# Mutating a nanobody against a HAD family phosphatase

The starting design was a nanobody (VHH) modelled against a HAD family phosphatase from Chloroflexota, where it lay across a helix and the neighbouring loops.

Target sequence: MIKAIIFDFGGVLLRTQNRQGRRKWEEKLGLEEWESEVFVFGSEMGTKAQMGEITNQRLWEWIGQRFSLSPQELTEFQHDFWAGDVLDSTLIDYIRSLKKYYQIAMISNASDSLRQNLKDRHHIADVFDLIVCSAEEQIMKPHKEIFLRTMERLGCGPAEAVFVDDSEPNIQAARKLGMVTVHFRPSTDVPSEFMKLGINGGKR

Starting nanobody: QLQLVESGGGLVQAGGSLRLSCTASGSSWLMGWFRQGPGKEREFVAYISENGGRTYYADSVKGRFTISRDNAKNTLYLQMNSLKSEDTAVYYCAARKNTWDKPAVWGKGTRVTVSS

In silico complex, binder last:
Amino acid sequence: MIKAIIFDFGGVLLRTQNRQGRRKWEEKLGLEEWESEVFVFGSEMGTKAQMGEITNQRLWEWIGQRFSLSPQELTEFQHDFWAGDVLDSTLIDYIRSLKKYYQIAMISNASDSLRQNLKDRHHIADVFDLIVCSAEEQIMKPHKEIFLRTMERLGCGPAEAVFVDDSEPNIQAARKLGMVTVHFRPSTDVPSEFMKLGINGGKR
Amino acid sequence: QLQLVESGGGLVQAGGSLRLSCTASGSSWLMGWFRQGPGKEREFVAYISENGGRTYYADSVKGRFTISRDNAKNTLYLQMNSLKSEDTAVYYCAARKNTWDKPAVWGKGTRVTVSS
């Protein structure tokens, strides 16, 4: 029986609706399409930020140095980088309905700014009984230990937890541990997928 | 010095599948696939981290294409399923150091043609 539901944040609950701000800076900085995301998250320094080895502030300072940006340009880039990301408020509302019956958690590969952003920018920190941030754990998805620590803190076994993520490597890692998975796509109807798993946001 | 060689392109009917391959030296490379359709600018398809743990996909291919790598063979893969005529393009492998202090290295490309 499912006891806990664990969500990824980026690409599931917070999704990029347009890339205009990112594309503007990719052109300005001589990067190929999408390379701004790869640079911010997948560079050596982006990886260190998500591992908690450097702060989010240090990451963005390094970005500014790498591209010789003024402080004003760096602030603008950071703003534009996130400007097209939109919270799926309908999905959030559905998840709130599940809290009566299930523990709700997040596992996010993110910098040390995640918790503050969930509280102050997105106003959804209260949705989650447990927030697991890779920078705080010093372990990233898909490494098995971040899933194992999460389930231990939730007091559930793998077969009692549903993991929702848009990343195939993360889904494969969770599945290998025996977790129930939903491989999220923008077309995914989460309530319908959950009903197939016996998860109901209404009475029962 | 570094050479990227793509393979696996060809002619396929809509709805079909192809798997592209690309070989690069070293395990420190961020690697990706880009494509250029007839009369269009080069566009992003997918990227994968050095250890394979992080993947990125353009919205137009998400759910249909899978990027993967085998670091023992220094080989990057793109599994393309449910192909559409819009996927017709020359597909390029790219590799970049994760320090971002040098330009990306590009392969010569492999042609994929999707017929209706």

All structures and binding effects here are computed estimates that only experiments could confirm. Numbering runs sequentially along each chain, without an antibody scheme, and residues belong to the nanobody unless marked as the target's.

W100 rested against target L31, E35, V38, F39 and S43, with a backbone hydrogen bond to target R66. Y47 and Y56 also covered target V38, and Y56 hydrogen-bonded to the backbone of target G42. Along an acidic stretch, R42 and R96 formed salt bridges with target E32 and E35 respectively, while F34, F44 and W106 lay against target residues 32 to 34.

Each mutant was compared with the reference, meaning the best design so far, initially this one.

## T to W at position 99

This mutant was expected to be a much weaker binder. T99 had only grazed target E44, W62 and R66, and with tryptophan no reliable binding pose emerged. The large ring may not have fitted there.

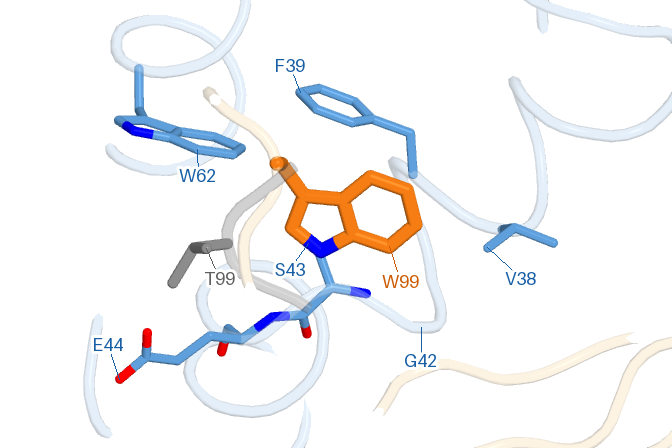
T to W at position 99, with the old side chain gray, the new one orange, and target residues including E44 and W62 blue. Dashes in these pictures mark polar contacts in a single prediction; some don't hold up in repeat predictions, and the text doesn't count them.

## Y to L at position 56 and W to H at position 100

The pair was expected to give a much weaker binder. Both original aromatics had covered target V38, and the mutant could not be placed with confidence. Lost nonpolar surface is a plausible cause, though neither mutation was tested alone.

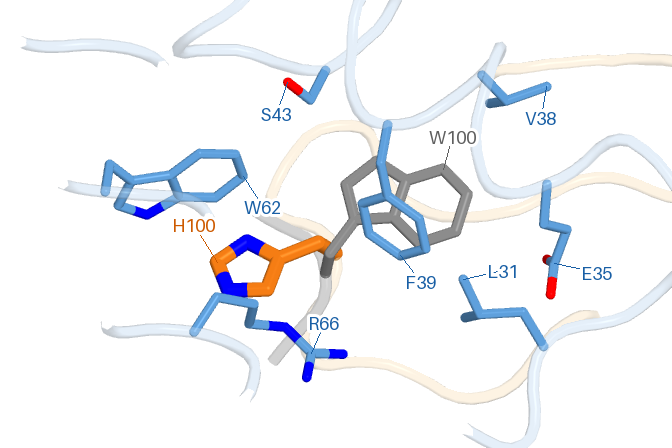
W to H at position 100, with target L31, E35, V38 and F39.

## D to E at position 101

Although the charge was preserved, a much weaker binder was expected. D101 had just brushed target R66, too little contact to explain why one extra methylene left the pose uncertain.

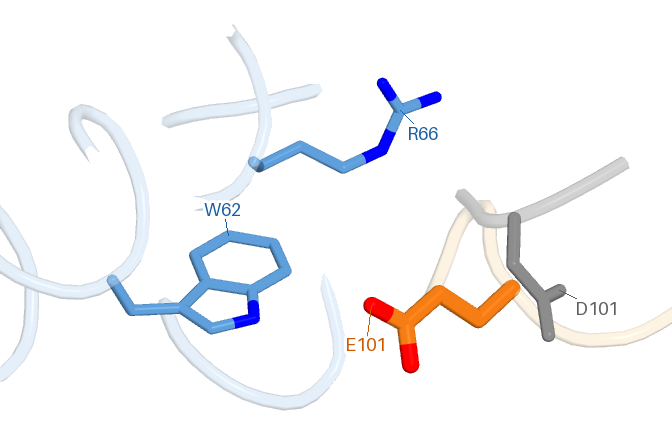
D to E at position 101, with target W62 and R66.

## T to E at position 99 and W to E at position 100

This mutant was expected to be a far weaker binder, and it had no dependable pose. T99 had been near target E44, and W100 against target E35 and its hydrophobic neighbours, so the glutamates may have added repulsion while removing packing.

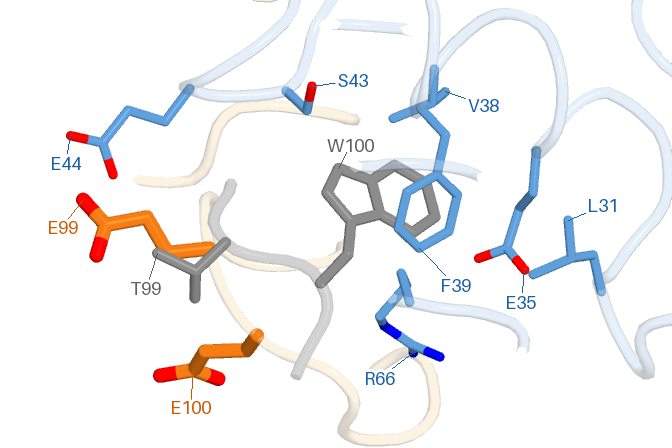
T to E at position 99 and W to E at position 100, with target E35, V38, F39 and E44.

## E to L at position 50 and T to Y at position 99

The expectation was a much weaker binder. E50 had made no lasting contact and T99 only marginal ones, yet the mutant lacked a convincing pose. As with tryptophan, a ring at 99 may have been too bulky, but position 50 could also have contributed.

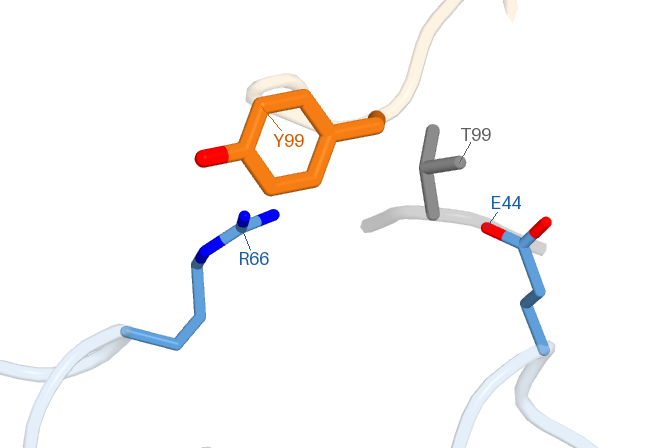
T to Y at position 99, laid onto the earlier design's pose, with target E44 and R66.

## W to D at position 100

Aspartate was expected to make a much weaker binder, and no trustworthy pose was found. A short, charged side chain probably could not replace tryptophan against target L31, V38 and F39, especially beside the acidic target E35.

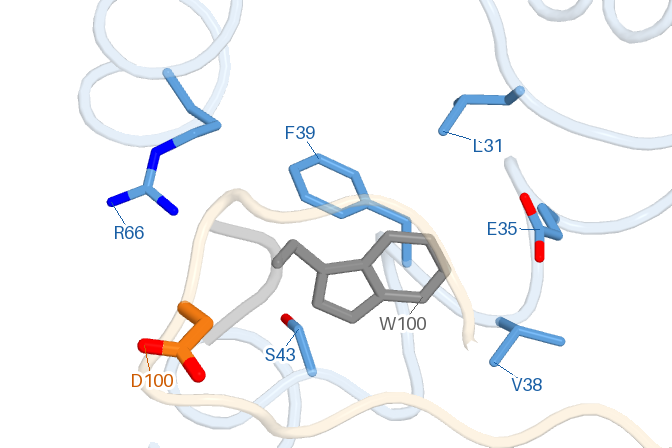
W to D at position 100, laid onto the earlier design's pose, with target L31, E35, V38 and F39.

## W to Y at position 100

This mutant was expected to be a weaker binder. Tyrosine held none of tryptophan's contacts steadily, and T55 lost contact with target P169. The penalty was smaller than with aspartate, but an aromatic ring alone was apparently not enough.

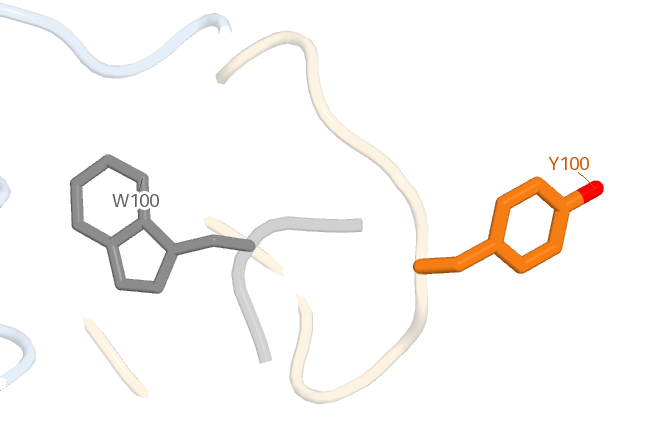
W to Y at position 100, with the old binder laid onto the new pose and no target residue near enough to draw.

## G to N at position 52

This mutant was expected to be a much stronger binder and became the reference. Glycine had scarcely reached target P169. Asparagine hydrogen-bonded to target T47 and the backbone of target F41, and packed against target T47 and M140.

Nearby, S49 and N51 gained hydrogen bonds to the backbone of target G42. An amide can both donate and accept hydrogen bonds, and the resulting network seems to have outweighed lost contacts from L30, R54 and T55 to target G42, Q50 and P169.

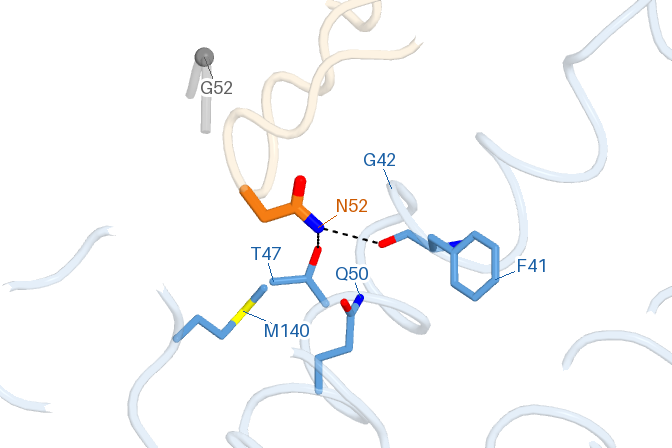
G to N at position 52, with the old binder laid onto the new pose, beside target F41, G42, T47 and M140.

## R to L at position 54 and Y to R at position 56

A weaker binder than the new reference was expected. Leucine kept arginine's contact with target F41. R56 gained a salt bridge to target E37 and touched target W34, but lacked tyrosine's packing against target V38 and its bond to target G42. That exchange may have been the cost, though it was not isolated.

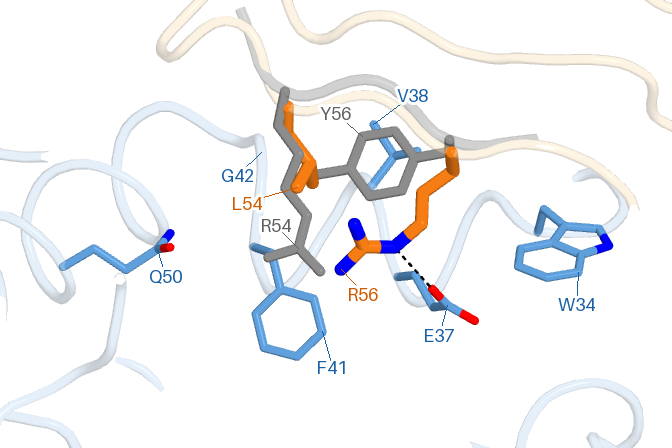
R to L at position 54 and Y to R at position 56, with target W34, E37, V38, F41 and G42.

## N to G at position 52 and R to S at position 54

Together these were expected to yield a much weaker binder. The hydrogen bonds from N52, S49 and N51 disappeared, and position 54 left target F41, although N98 and W100 gained contacts. Given the earlier single mutation, removing N52 was probably the main cause.

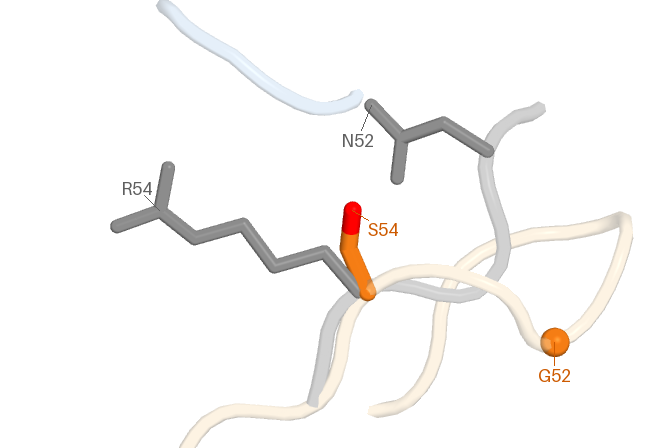
N to G at position 52 and R to S at position 54, with the old binder laid onto the new pose and no target residue in drawing range.

## S to T at position 28 and A to P at position 104

This mutant was expected to be a much weaker binder. Neither original residue had a steady contact, and only proline gained one, with target E32. Meanwhile N51 lost target E44 and T99 lost its backbone hydrogen bond to target R66, suggesting that the loops had shifted.

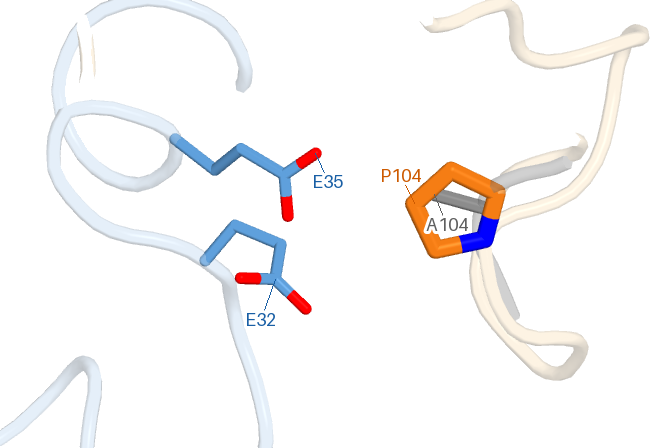
A to P at position 104, with target E32 and E35.

## D to S at position 101

Serine was expected to make a weaker binder. It lost aspartate's glancing contact with target R66 and gained nothing. So small a change in contacts did not clearly explain the result.

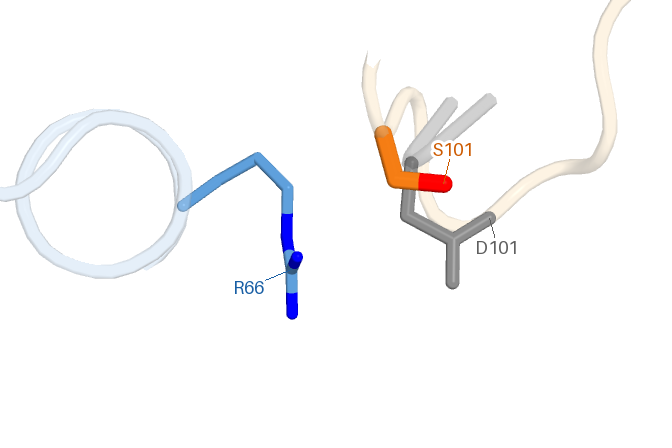
D to S at position 101, with target R66.

## P to H at position 103

A much weaker binder was expected, although neither residue steadily touched the target. W100 came away from target L31, E35 and V38, while W29 gained target V38 and S43, and L30 gained target E35. Proline restricts the backbone, so replacing it may have reshaped the loop unfavorably in this sequence.

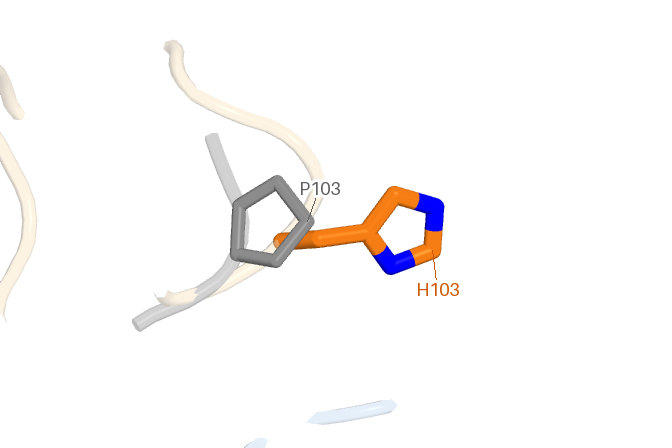
P to H at position 103, with no target residue close enough to show.

## Y to F at position 47, Y to R at position 56 and K to I at position 102

The triple mutant was expected to be a far weaker binder, and its placement was unresolved. Both tyrosines had covered target V38 and Y56 had bonded to target G42, whereas K102 had only skimmed target R66. Blame could not be divided among the three.

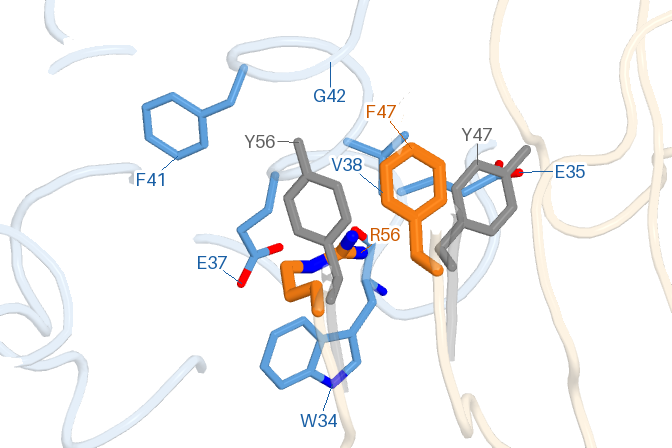
Y to F at position 47 and Y to R at position 56, laid onto the earlier design's pose, with target E35, E37, V38 and G42.

## E to S at position 50 and R to S at position 54

This mutant was expected to be a stronger binder, and both serines joined N52 in the reference. Position 50 had no stable contact before or after, and position 54 traded packing against target F41 for a faint touch on target G42. These contacts did not explain the gain.

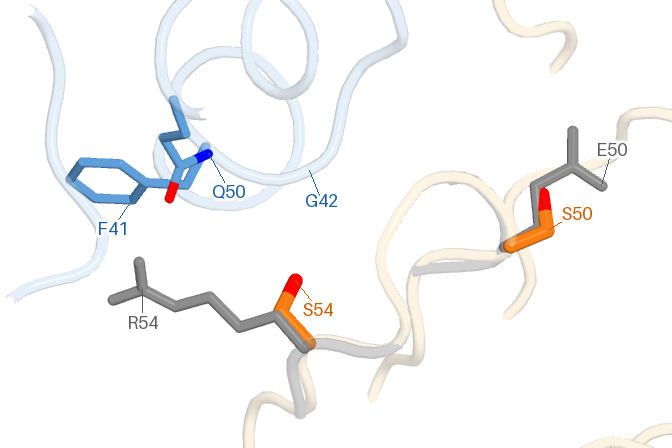
E to S at position 50 and R to S at position 54, with target F41, G42 and Q50.

## N to H at position 51 and N to H at position 98

The two histidines were expected to give a much weaker binder. H51 still lay against target S43 and E44 but lacked the hydrogen bond to target G42, and H98 lost asparagine's light contacts. T99 also lost its bond to target R66. The missing bonds may have outweighed new W29 packing and a salt bridge from K62 to target D166.

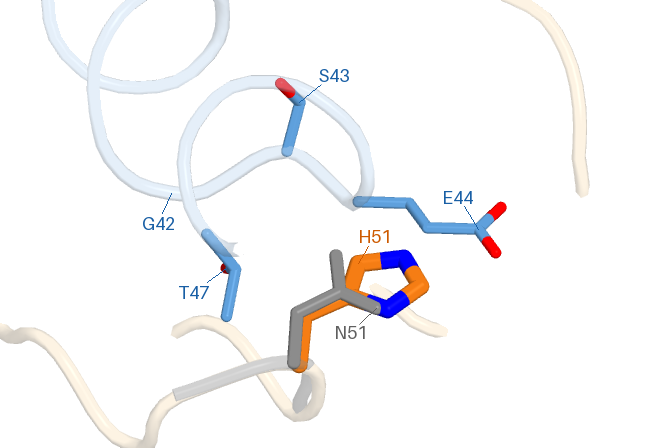
N to H at position 51, with target G42, S43, E44 and T47.

## D to S at position 101, P to H at position 103 and A to P at position 104

This combination was expected to be a stronger binder and became the reference. Where D101 had merely grazed target R66, S101 made a backbone hydrogen bond. P104 met target E32, replacing alanine's slight contact with target E35, and H103 made no steady contact. W100 left target L31, E35 and V38, while W29 settled against target V38, F39 and G42.

Each mutation had appeared in a mutant predicted to be weaker, the first two on their own. They may have supported a new loop shape together, though S50 and S54 were now present too.

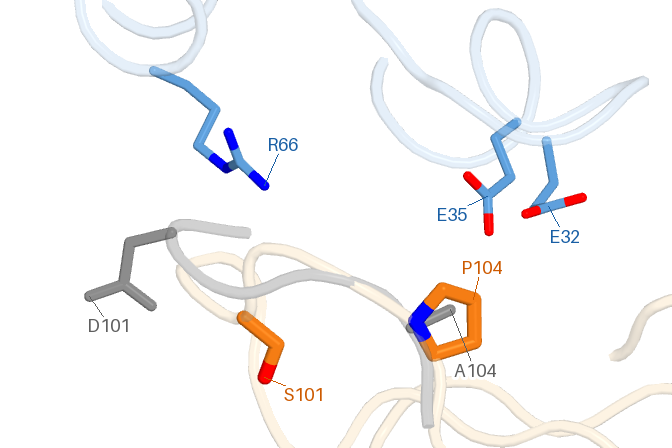
D to S at position 101 and A to P at position 104, with target E32, E35 and R66.

## L to F at position 30 and R to Y at position 96

This mutant was expected to be a much weaker binder and gave no reliable pose. L30 had touched target V38. R96, despite lying near the positive target R66, had paired with target E35 and packed against target F39. Losing the salt bridge, crowding from two rings, or both could have been responsible.

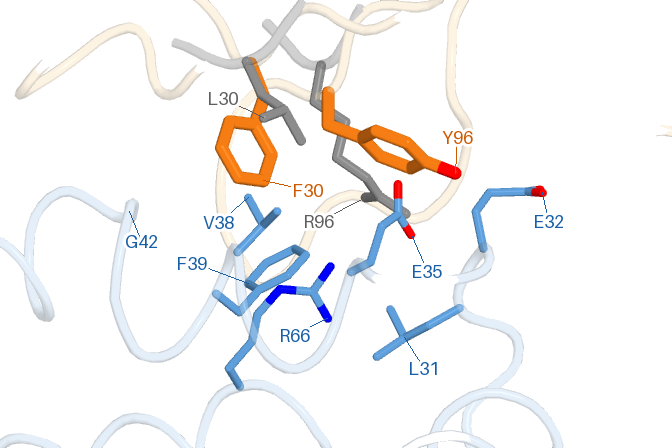
L to F at position 30 and R to Y at position 96, laid onto the earlier design's pose, with target E35, V38, F39 and R66.

## The final design and what the target favors

The best design overall: QLQLVESGGGLVQAGGSLRLSCTASGSSWLMGWFRQGPGKEREFVAYISSNNGSTYYADSVKGRFTISRDNAKNTLYLQMNSLKSEDTAVYYCAARKNTWSKHPVWGKGTRVTVSS

It carried the new residues S50, N52, S54, S101, H103 and P104. Its interface was confidently modelled, and it was expected to be a much stronger binder than the start.

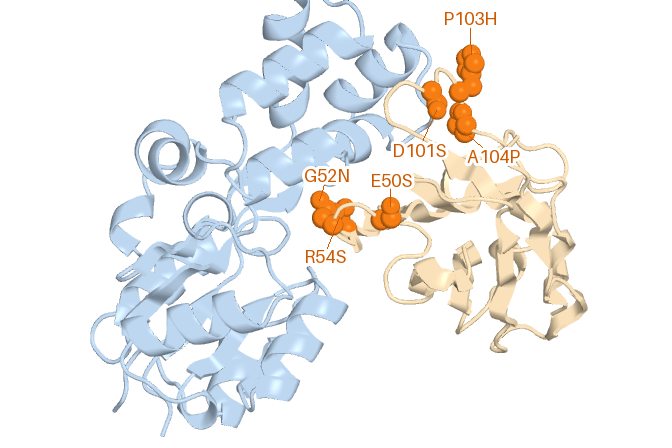
The final complex, with the target pale blue, the binder pale orange and side chains that differ from the start as orange spheres.

The predictions favored compact polar side chains facing the backbone of target F41 and G42. N52 had the clearest support, backed by S49 and N51. They also favored hydrophobic cover over target V38 and F39, finally supplied by W29, L30, Y47 and Y56. Arginines at 42 and 96 paired with target E32 and E35, aromatics at 34, 44 and 106 lined the adjoining loop, and T99 and S101 held target R66 through backbone hydrogen bonds, although several of these positions were never varied.

The predictions argued against replacing W100 in the starting loop and, from combined mutations only, against losing Y56, N51 or R96. Bulky rings at 99 and glutamate at 101 also fared poorly. The serines at 50 and 54 were favored as a pair, and S101, H103 and P104 as a set, so those gains should not be assumed to transfer one residue at a time.